# Side-chain changes in a minibinder against a TACK group acyl dehydratase

Target, an acyl dehydratase from the TACK group: MAAVAGPSWAAWGEEGPYFEDFRVGDRFWSWPCKTLRESDNTLWTAVTGDSTPLYVDKEYAGRAGHRDTPIHPVLVLALTASLAVRYTSINSMAFLGAEYMRIHKPVYPGDTLCVETEVAYKRESRSRPDTGIVVWVHRAYSQSGELVAEVKRANLVYRRGRAPRWWPVGEGGGKP

Starting binder: NPYFFEVRFYINFRGMNPEQRLAKIQEEHEKIKEQLKEQGQDTRMASALLLLILLEFLGGDFDDYDDFDEDEFERIR

In silico complex, binder last:
């Protein structure tokens, strides 16, 4: 993985990004990356009730042709979006949907996912003038540089100065 | 390739009471199942994908949020 600086708008302690901060065609990496473990599948099975043996039974997975129990593909998709939140959707009013979610390759315990985001589209909201619509493409890459997943999603993102602020914010919005 | 798949969806609860929201969730569940079936995928993944979608929506009030619709979303590529 090449060294990646955070987005140009980012500084530690800043409130952004907001709608105005995105430019169509921008591409940037999120930080940190995440290493997946067998326990991630155990947790996923417990939360969802999906006991498919492929994800929890190494003997079954081996006979199915896998080198290990692969990480549940829906969990991989969730992480492809969630690892990007701080740099994309943190100041959202609403999630609007996804155009697509794609899995390209299996992910196994011990693999590390890193997410790159591209800004695909933006426009002002017709119904909520304090927000705008932003569409991102998140691409998850493994430590070997292989593309493993993609998520194209849209959110309603607040304009600067319009996101709710209540804690811990004094009068004038400053930090102490 | 059992690990290559794509799903598309659009959820907007604007103006819906709880009964209507449940009906919408059931509708999207069936749409995701059909998409997975068309791709030769295990349709049990539809429930896991719906759970992911619902986790994204659980923290918000969706009434009157936007006129962004499925057709516009699909045109964005």
């Amino acid at each position: 993985m090449a060294a990646v600086a955070g987005p140009s708008w980012a500084a530690w302690g800043e409130e952004g990004p907001y709608f105005e901060d995105f430019r169509v065609g921008d591409r940037f990496w999120s930080w940190p990356c995440k290493t997946l473990r067998e326990s991630d599948n155990t947790l996923w099975t417990a939360v969802t009730g999906d006991s498919t043996p492929l994800y929890v039974d190494k003997e079954y997975a081996g006979r199915a042709g896998h080198r290990d129990t692969p990480i549940h593909p829906v969990l991989v998709l969730a992480l492809t979006a969630s690892l990007a939140v701080r740099y994309t959707s943190i100041n959202s009013m609403a999630f609007l949907g996804a155009e697509y979610m794609r899995i390209h390759k299996p992910v196994y315990p011990g693999d590390t996912l890193c997410v790159e985001t591209e800004v695909a589209y933006k426009r002002e909201s017709r119904s909520r003038p304090d927000t705008g619509i932003v569409v991102w493409v998140h691409r998850a890459y493994s430590q070997s540089g292989e593309l493993v997943a993609e998520v194209k999603r849209a959110n309603l993102v607040y304009r600067r100065g319009r996101a709710p602020r209540w804690w811990p914010v004094g009068e004038g919005g400053g930090k102490p | 390739n059992p690990y290559f798949f794509e799903v598309r969806f659009y959820i907007n609860f604007r103006g819906m009471n709880p009964e209507q929201r449940l009906a919408k969730i059931q509708e999207e569940h069936e749409k995701i199942k059909e998409q997975l079936k068309e791709q030769g995928q295990d349709t049990r993944m539809a429930s896991a994908l719906l759970l992911l979608i619902l986790l994204e929506f659980l923290g918000g009030d969706f009434d009157d949020y936007d006129d962004f619709d499925e057709d516009e979303f699909e045109r964005i590529r």

Every structure and binding outcome here is computed, and none is measured.

## p.Arg44Leu and p.Phe68Tyr

Binder helix residue Arg44 grazes target Thr52, while loop residue Phe68 packs against target Leu96, Ile133 and Ala154. The changes leave predicted binding about level with the parent (the best design so far), which stays. Leu44 remains peripheral, and Tyr68 keeps the same hydrophobic partners, suggesting that either ring fits.

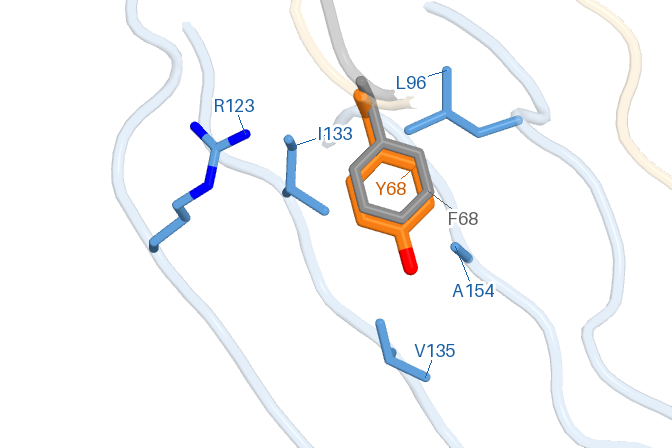
p.Phe68Tyr near target Leu96, Ile133 and Ala154, with the old side chain gray, the new orange and target residues blue. The close-ups each come from a single predicted structure, whose polar contacts are dashed; the description keeps to bonds found in a majority of the models.

## p.Phe9Lys and p.Asp67Pro

Binder strand residue Phe9 packs against target Phe95, Gly97, Ala98 and Met101; loop residue Asp67 forms a salt bridge with target Arg123. Against the parent, this variant likely loses on binding and is discarded. It cannot be placed reliably on the target. Burying lysine's charge or stiffening the loop with proline could be responsible.

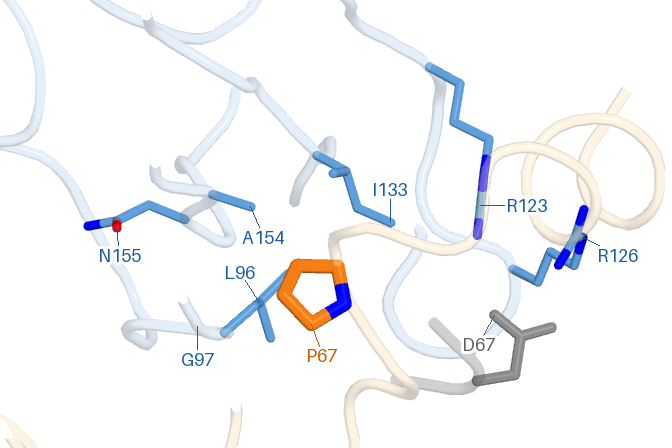
p.Asp67Pro, laid onto the parent's pose, near target Arg123 and Arg126.

## p.Phe9Ile and p.Phe57Tyr

Binder Phe9 and helix residue Phe57 both rest on target Phe95. Predicted affinity is roughly maintained, and the parent stays. Ile9 loses the ring's packing but keeps its backbone hydrogen bond with target Ala98. Tyr57 adds a hydrogen bond to the target's Leu96 backbone, possibly compensating.

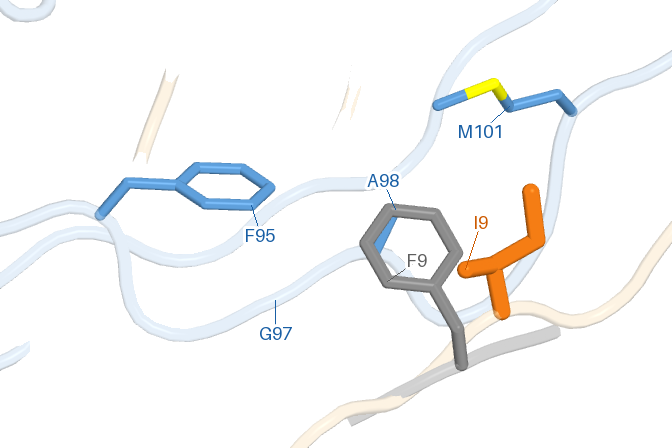
p.Phe9Ile near target Phe95, Gly97, Ala98 and Met101.

## p.Glu56Met and p.Asp64Ala

Binder helix residue Glu56 lies against target Phe95, and loop residue Asp64 brushes target Ser127 and Arg128. In the modelled complex, this variant binds more favorably and becomes the parent. Met56 reaches both Phe95 and Met101 of the target, while Ala64 makes only light contact. Removing charge from a hydrophobic patch plausibly helps, although neither change is tested alone.

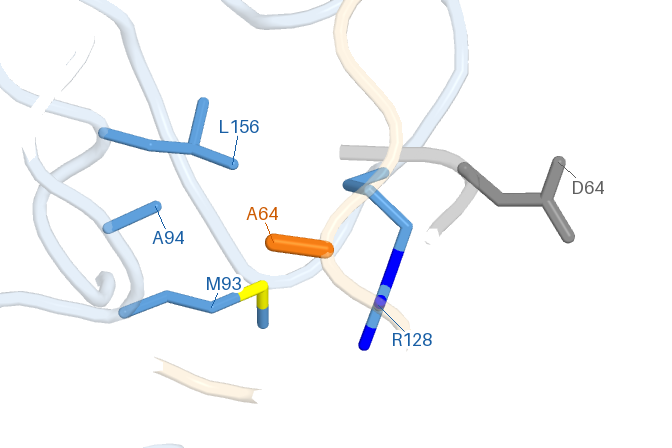
p.Asp64Ala near target Met93, Ala94 and Arg128, with the old binder laid onto the new pose.

## p.Met45Leu and p.Glu74Arg

In the binder's helices, Met45 packs against target Pro73 and Val74, and Glu74 skims target Glu99. Swapped into the parent, these changes boost predicted binding and are carried forward. Both new residues touch the target only lightly, though binder Leu52 and Phe73 gain packing on target Leu77 and Val135, respectively. Relief of repulsion near Glu99 may contribute.

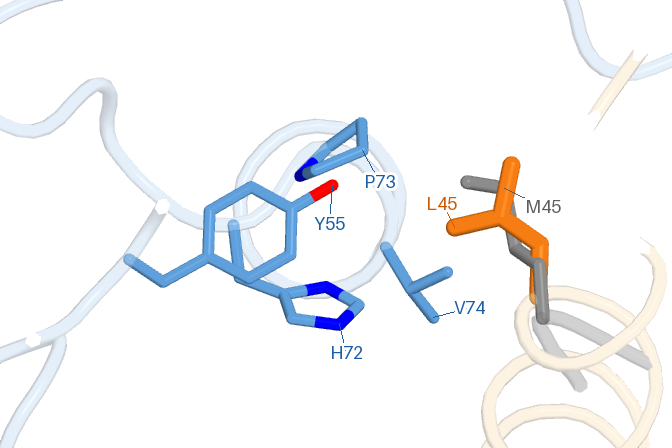
p.Met45Leu near target Tyr55, His72, Pro73 and Val74.

## p.Phe73Ile and p.Arg77Leu

Binder helix residue Phe73 covers target strand residues including Gly97, Ala98, Val135 and Ala154. The backbone of terminal Arg77 hydrogen-bonds to target Lys152. The variant is predicted to engage the target less strongly than the parent and is dropped. Ile73 only grazes the target, Leu77 settles on target Gly97 and Ala154, and binder Asp67 loses its bridge to target Arg123. A broad ring may cover these small residues better.

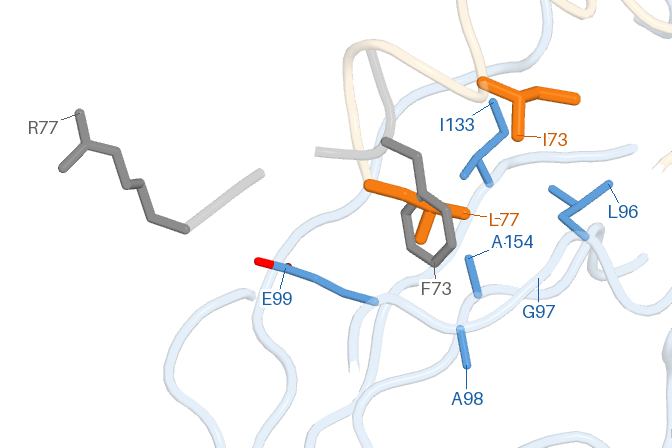
p.Phe73Ile and p.Arg77Leu near target Gly97, Ala98 and Ala154, with the old binder laid onto the new pose.

## p.Phe57Ala

Binder Phe57 packs against target Phe95 and Leu96. The change leaves the modelled binder about as sticky toward the target, so the parent stays. Ala57 scarcely reaches Phe95, suggesting that the ring is dispensable.

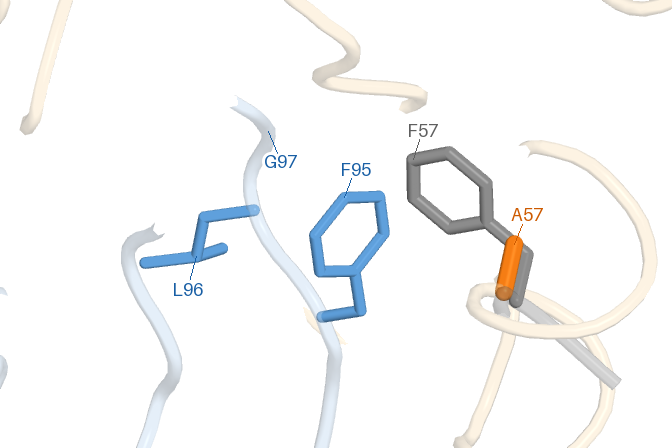
p.Phe57Ala near target Phe95, Leu96 and Gly97.

## p.Glu6Lys

Binder strand residue Glu6 lies against target Tyr100 and forms a salt bridge with target Arg102. Against the parent, the change likely loses on binding and is discarded. Lys6 keeps the packing but brings positive charge beside Arg102, probably replacing attraction with repulsion.

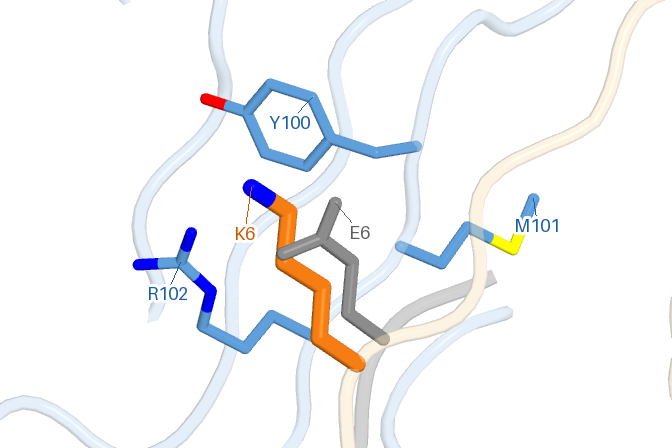
p.Glu6Lys near target Tyr100, Met101 and Arg102.

## p.Asn1Thr and p.Asp67Glu

Binder Asn1 hydrogen-bonds to the target's His104 backbone, and Asp67 pairs with target Arg123 and Arg126. Computed affinity is essentially maintained, and the parent stays. Thr1 makes no lasting contact, while Glu67 keeps only the Arg126 bridge. Preserving the negative charge may suffice.

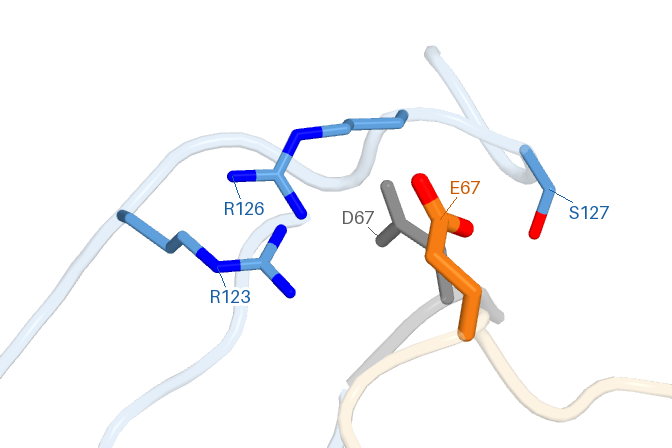
p.Asp67Glu near target Arg123, Arg126 and Ser127.

## p.Tyr65Gly

Binder loop residue Tyr65 has no persistent target contact in the parent. In the model, the variant binds about as favorably and is not adopted. The Gly65 backbone hydrogen-bonds to target Ser127, but binder Met56 and Phe68 lose some packing, perhaps offsetting that gain.

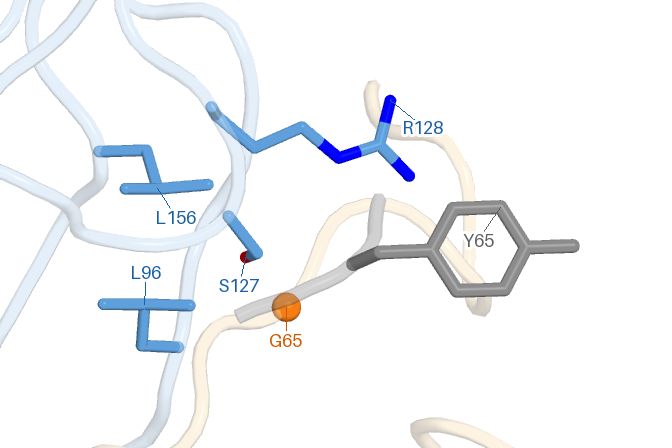
p.Tyr65Gly near target Leu96, Ser127 and Arg128.

## p.Phe4His and p.Arg8Gly

Binder loop residue Phe4 rests on target His104. Strand residue Arg8 packs against target Tyr100 and forms a salt bridge with target Glu99. Swapped into the parent, the changes impair predicted binding and are dropped. Both replacements make only glancing contact. Lost packing, the lost bridge and glycine's tendency to loosen strands could each contribute.

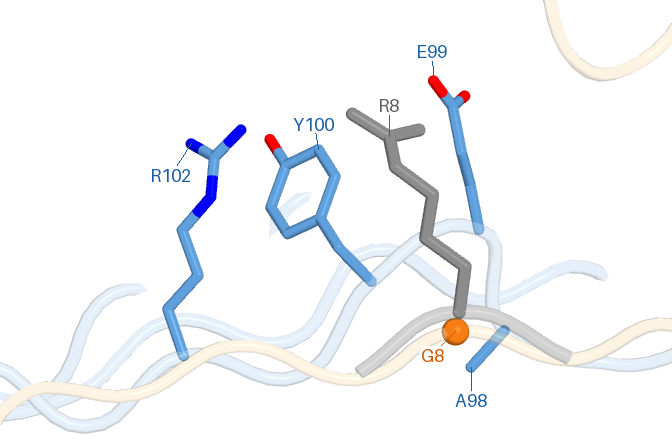
p.Arg8Gly near target Glu99, Tyr100 and Arg102.

## p.Glu6Lys, p.Ala48Leu, p.Tyr65Phe and p.Arg74Ser

Binder Glu6 pairs with target Arg102, helix residue Ala48 packs against target Val74, Tyr65 lacks stable contact, and Arg74 brushes target Glu99. The variant is predicted to engage the target far less strongly than the parent and is discarded. No reliable pose emerges. Lys6, already unfavorable alone, probably contributes; the other effects cannot be separated.

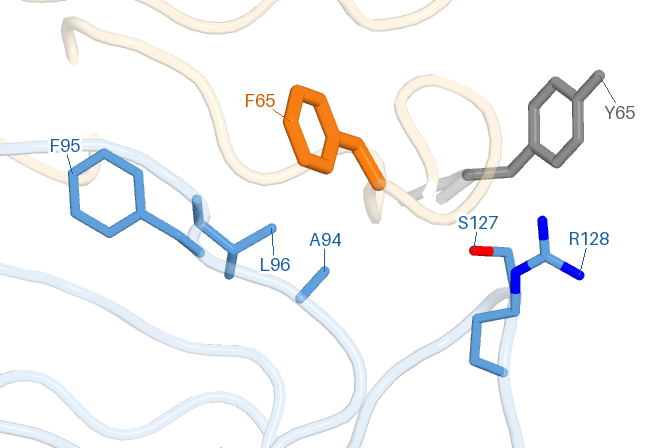
p.Tyr65Phe near target Phe95, Leu96 and Ser127.

## p.Ala48Asp

Binder Ala48 sits against target Val74. The change renders the modelled binder stickier toward the target, and this variant becomes the parent. Asp48 keeps that contact and hydrogen-bonds to target Trp44 and His72. These bonds apparently outweigh the like charge of nearby target Asp50.

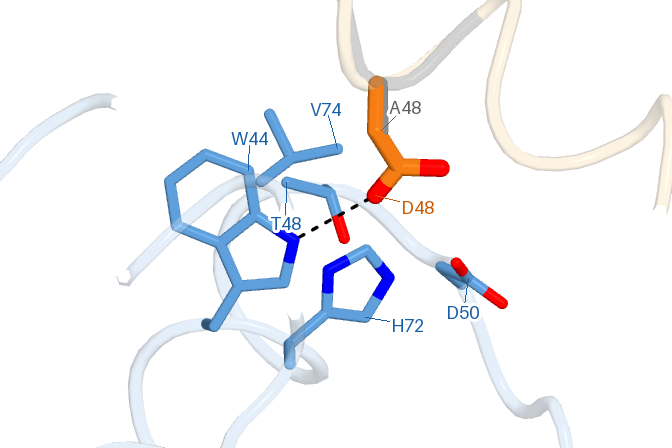
p.Ala48Asp near target Trp44, Asp50, His72 and Val74.

## p.Ile11Leu and p.Gly59Arg

Binder strand residue Ile11 grazes target Leu96, and loop residue Gly59 has no lasting target contact. Against the parent, the variant likely ties on binding and is not adopted. Leu11 is equally peripheral and Arg59 finds no partner, which may explain the tie.

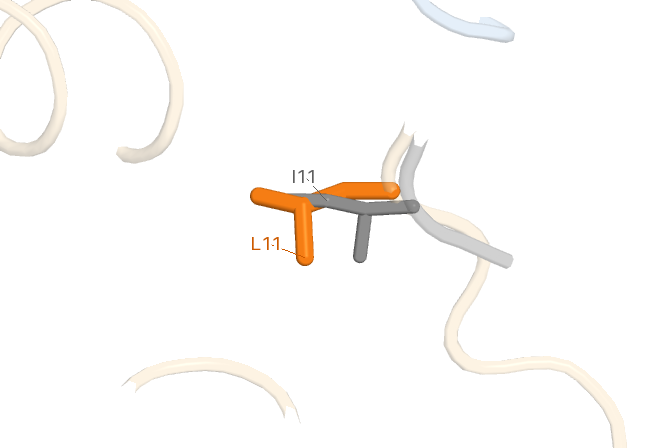
p.Ile11Leu, with no target residue close enough to draw.

## p.Asn17Thr, p.Glu28Ile, p.Phe57Ala and p.Tyr65Gly

Binder loop residue Asn17 and helix residue Glu28 lack steady target contacts. Phe57 packs against target Phe95 and Leu96, and Tyr65 now rests on Leu96 too. Predicted affinity increases over the parent, and all four changes are kept. None of the new residues makes substantial contact, but binder Ile11 gains packing on Phe95 and backbone pairing with Leu96. Removing both rings may let the strand approach, although each removal alone was neutral in an earlier parent, and Thr17 or Ile28 could act indirectly.

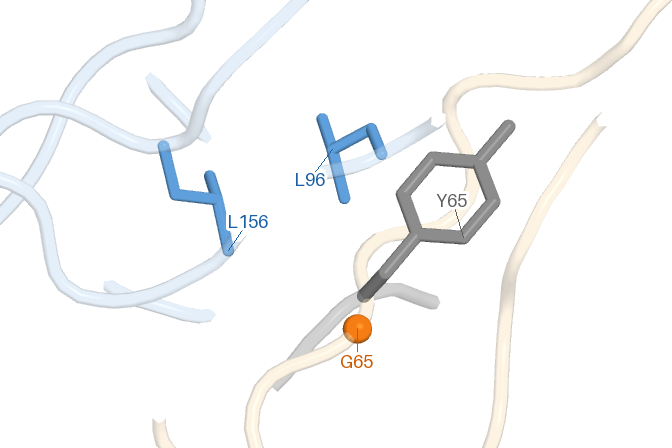
p.Tyr65Gly near target Leu96 and Leu156.

## What the predictions favor

This last variant is the best overall, with a confidently modelled interface and far better predicted binding than the starting design.

Final binder: NPYFFEVRFYINFRGMTPEQRLAKIQEIHEKIKEQLKEQGQDTRLASDLLLLILLMALGGDFDAGDDFDEDEFRRIR

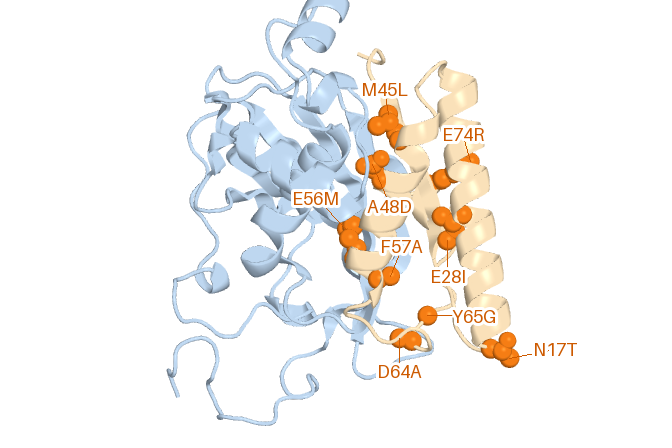
The final complex, with the target pale blue, the binder pale orange and side chains differing from the start as orange spheres.

The predictions favor a binder strand whose residues 5, 7, 9 and 11 pair with the backbone of target Ile103, Met101, Ala98 and Leu96. Along it, acidic Glu6 meets target Arg102 and basic Arg8 meets target Glu99.

Hydrophobic binder residues Phe5, Phe9, Leu52 and Met56 cover the surface around target Leu77, Phe95 and Met101, while Phe68 and Phe73 cover that around target Ile133, Val135 and Ala154. Binder position 48 favors a short hydrogen-bond acceptor for target Trp44 and His72, and acids at binder positions 66, 67 and 72 complement target Arg123 and Arg126. Rings at binder positions 57 and 65 appear unnecessary.

The clearest change to avoid is lysine at binder position 6. Lys9, Pro67, Gly8 and Ile73 also warrant caution, although each appears only alongside another change.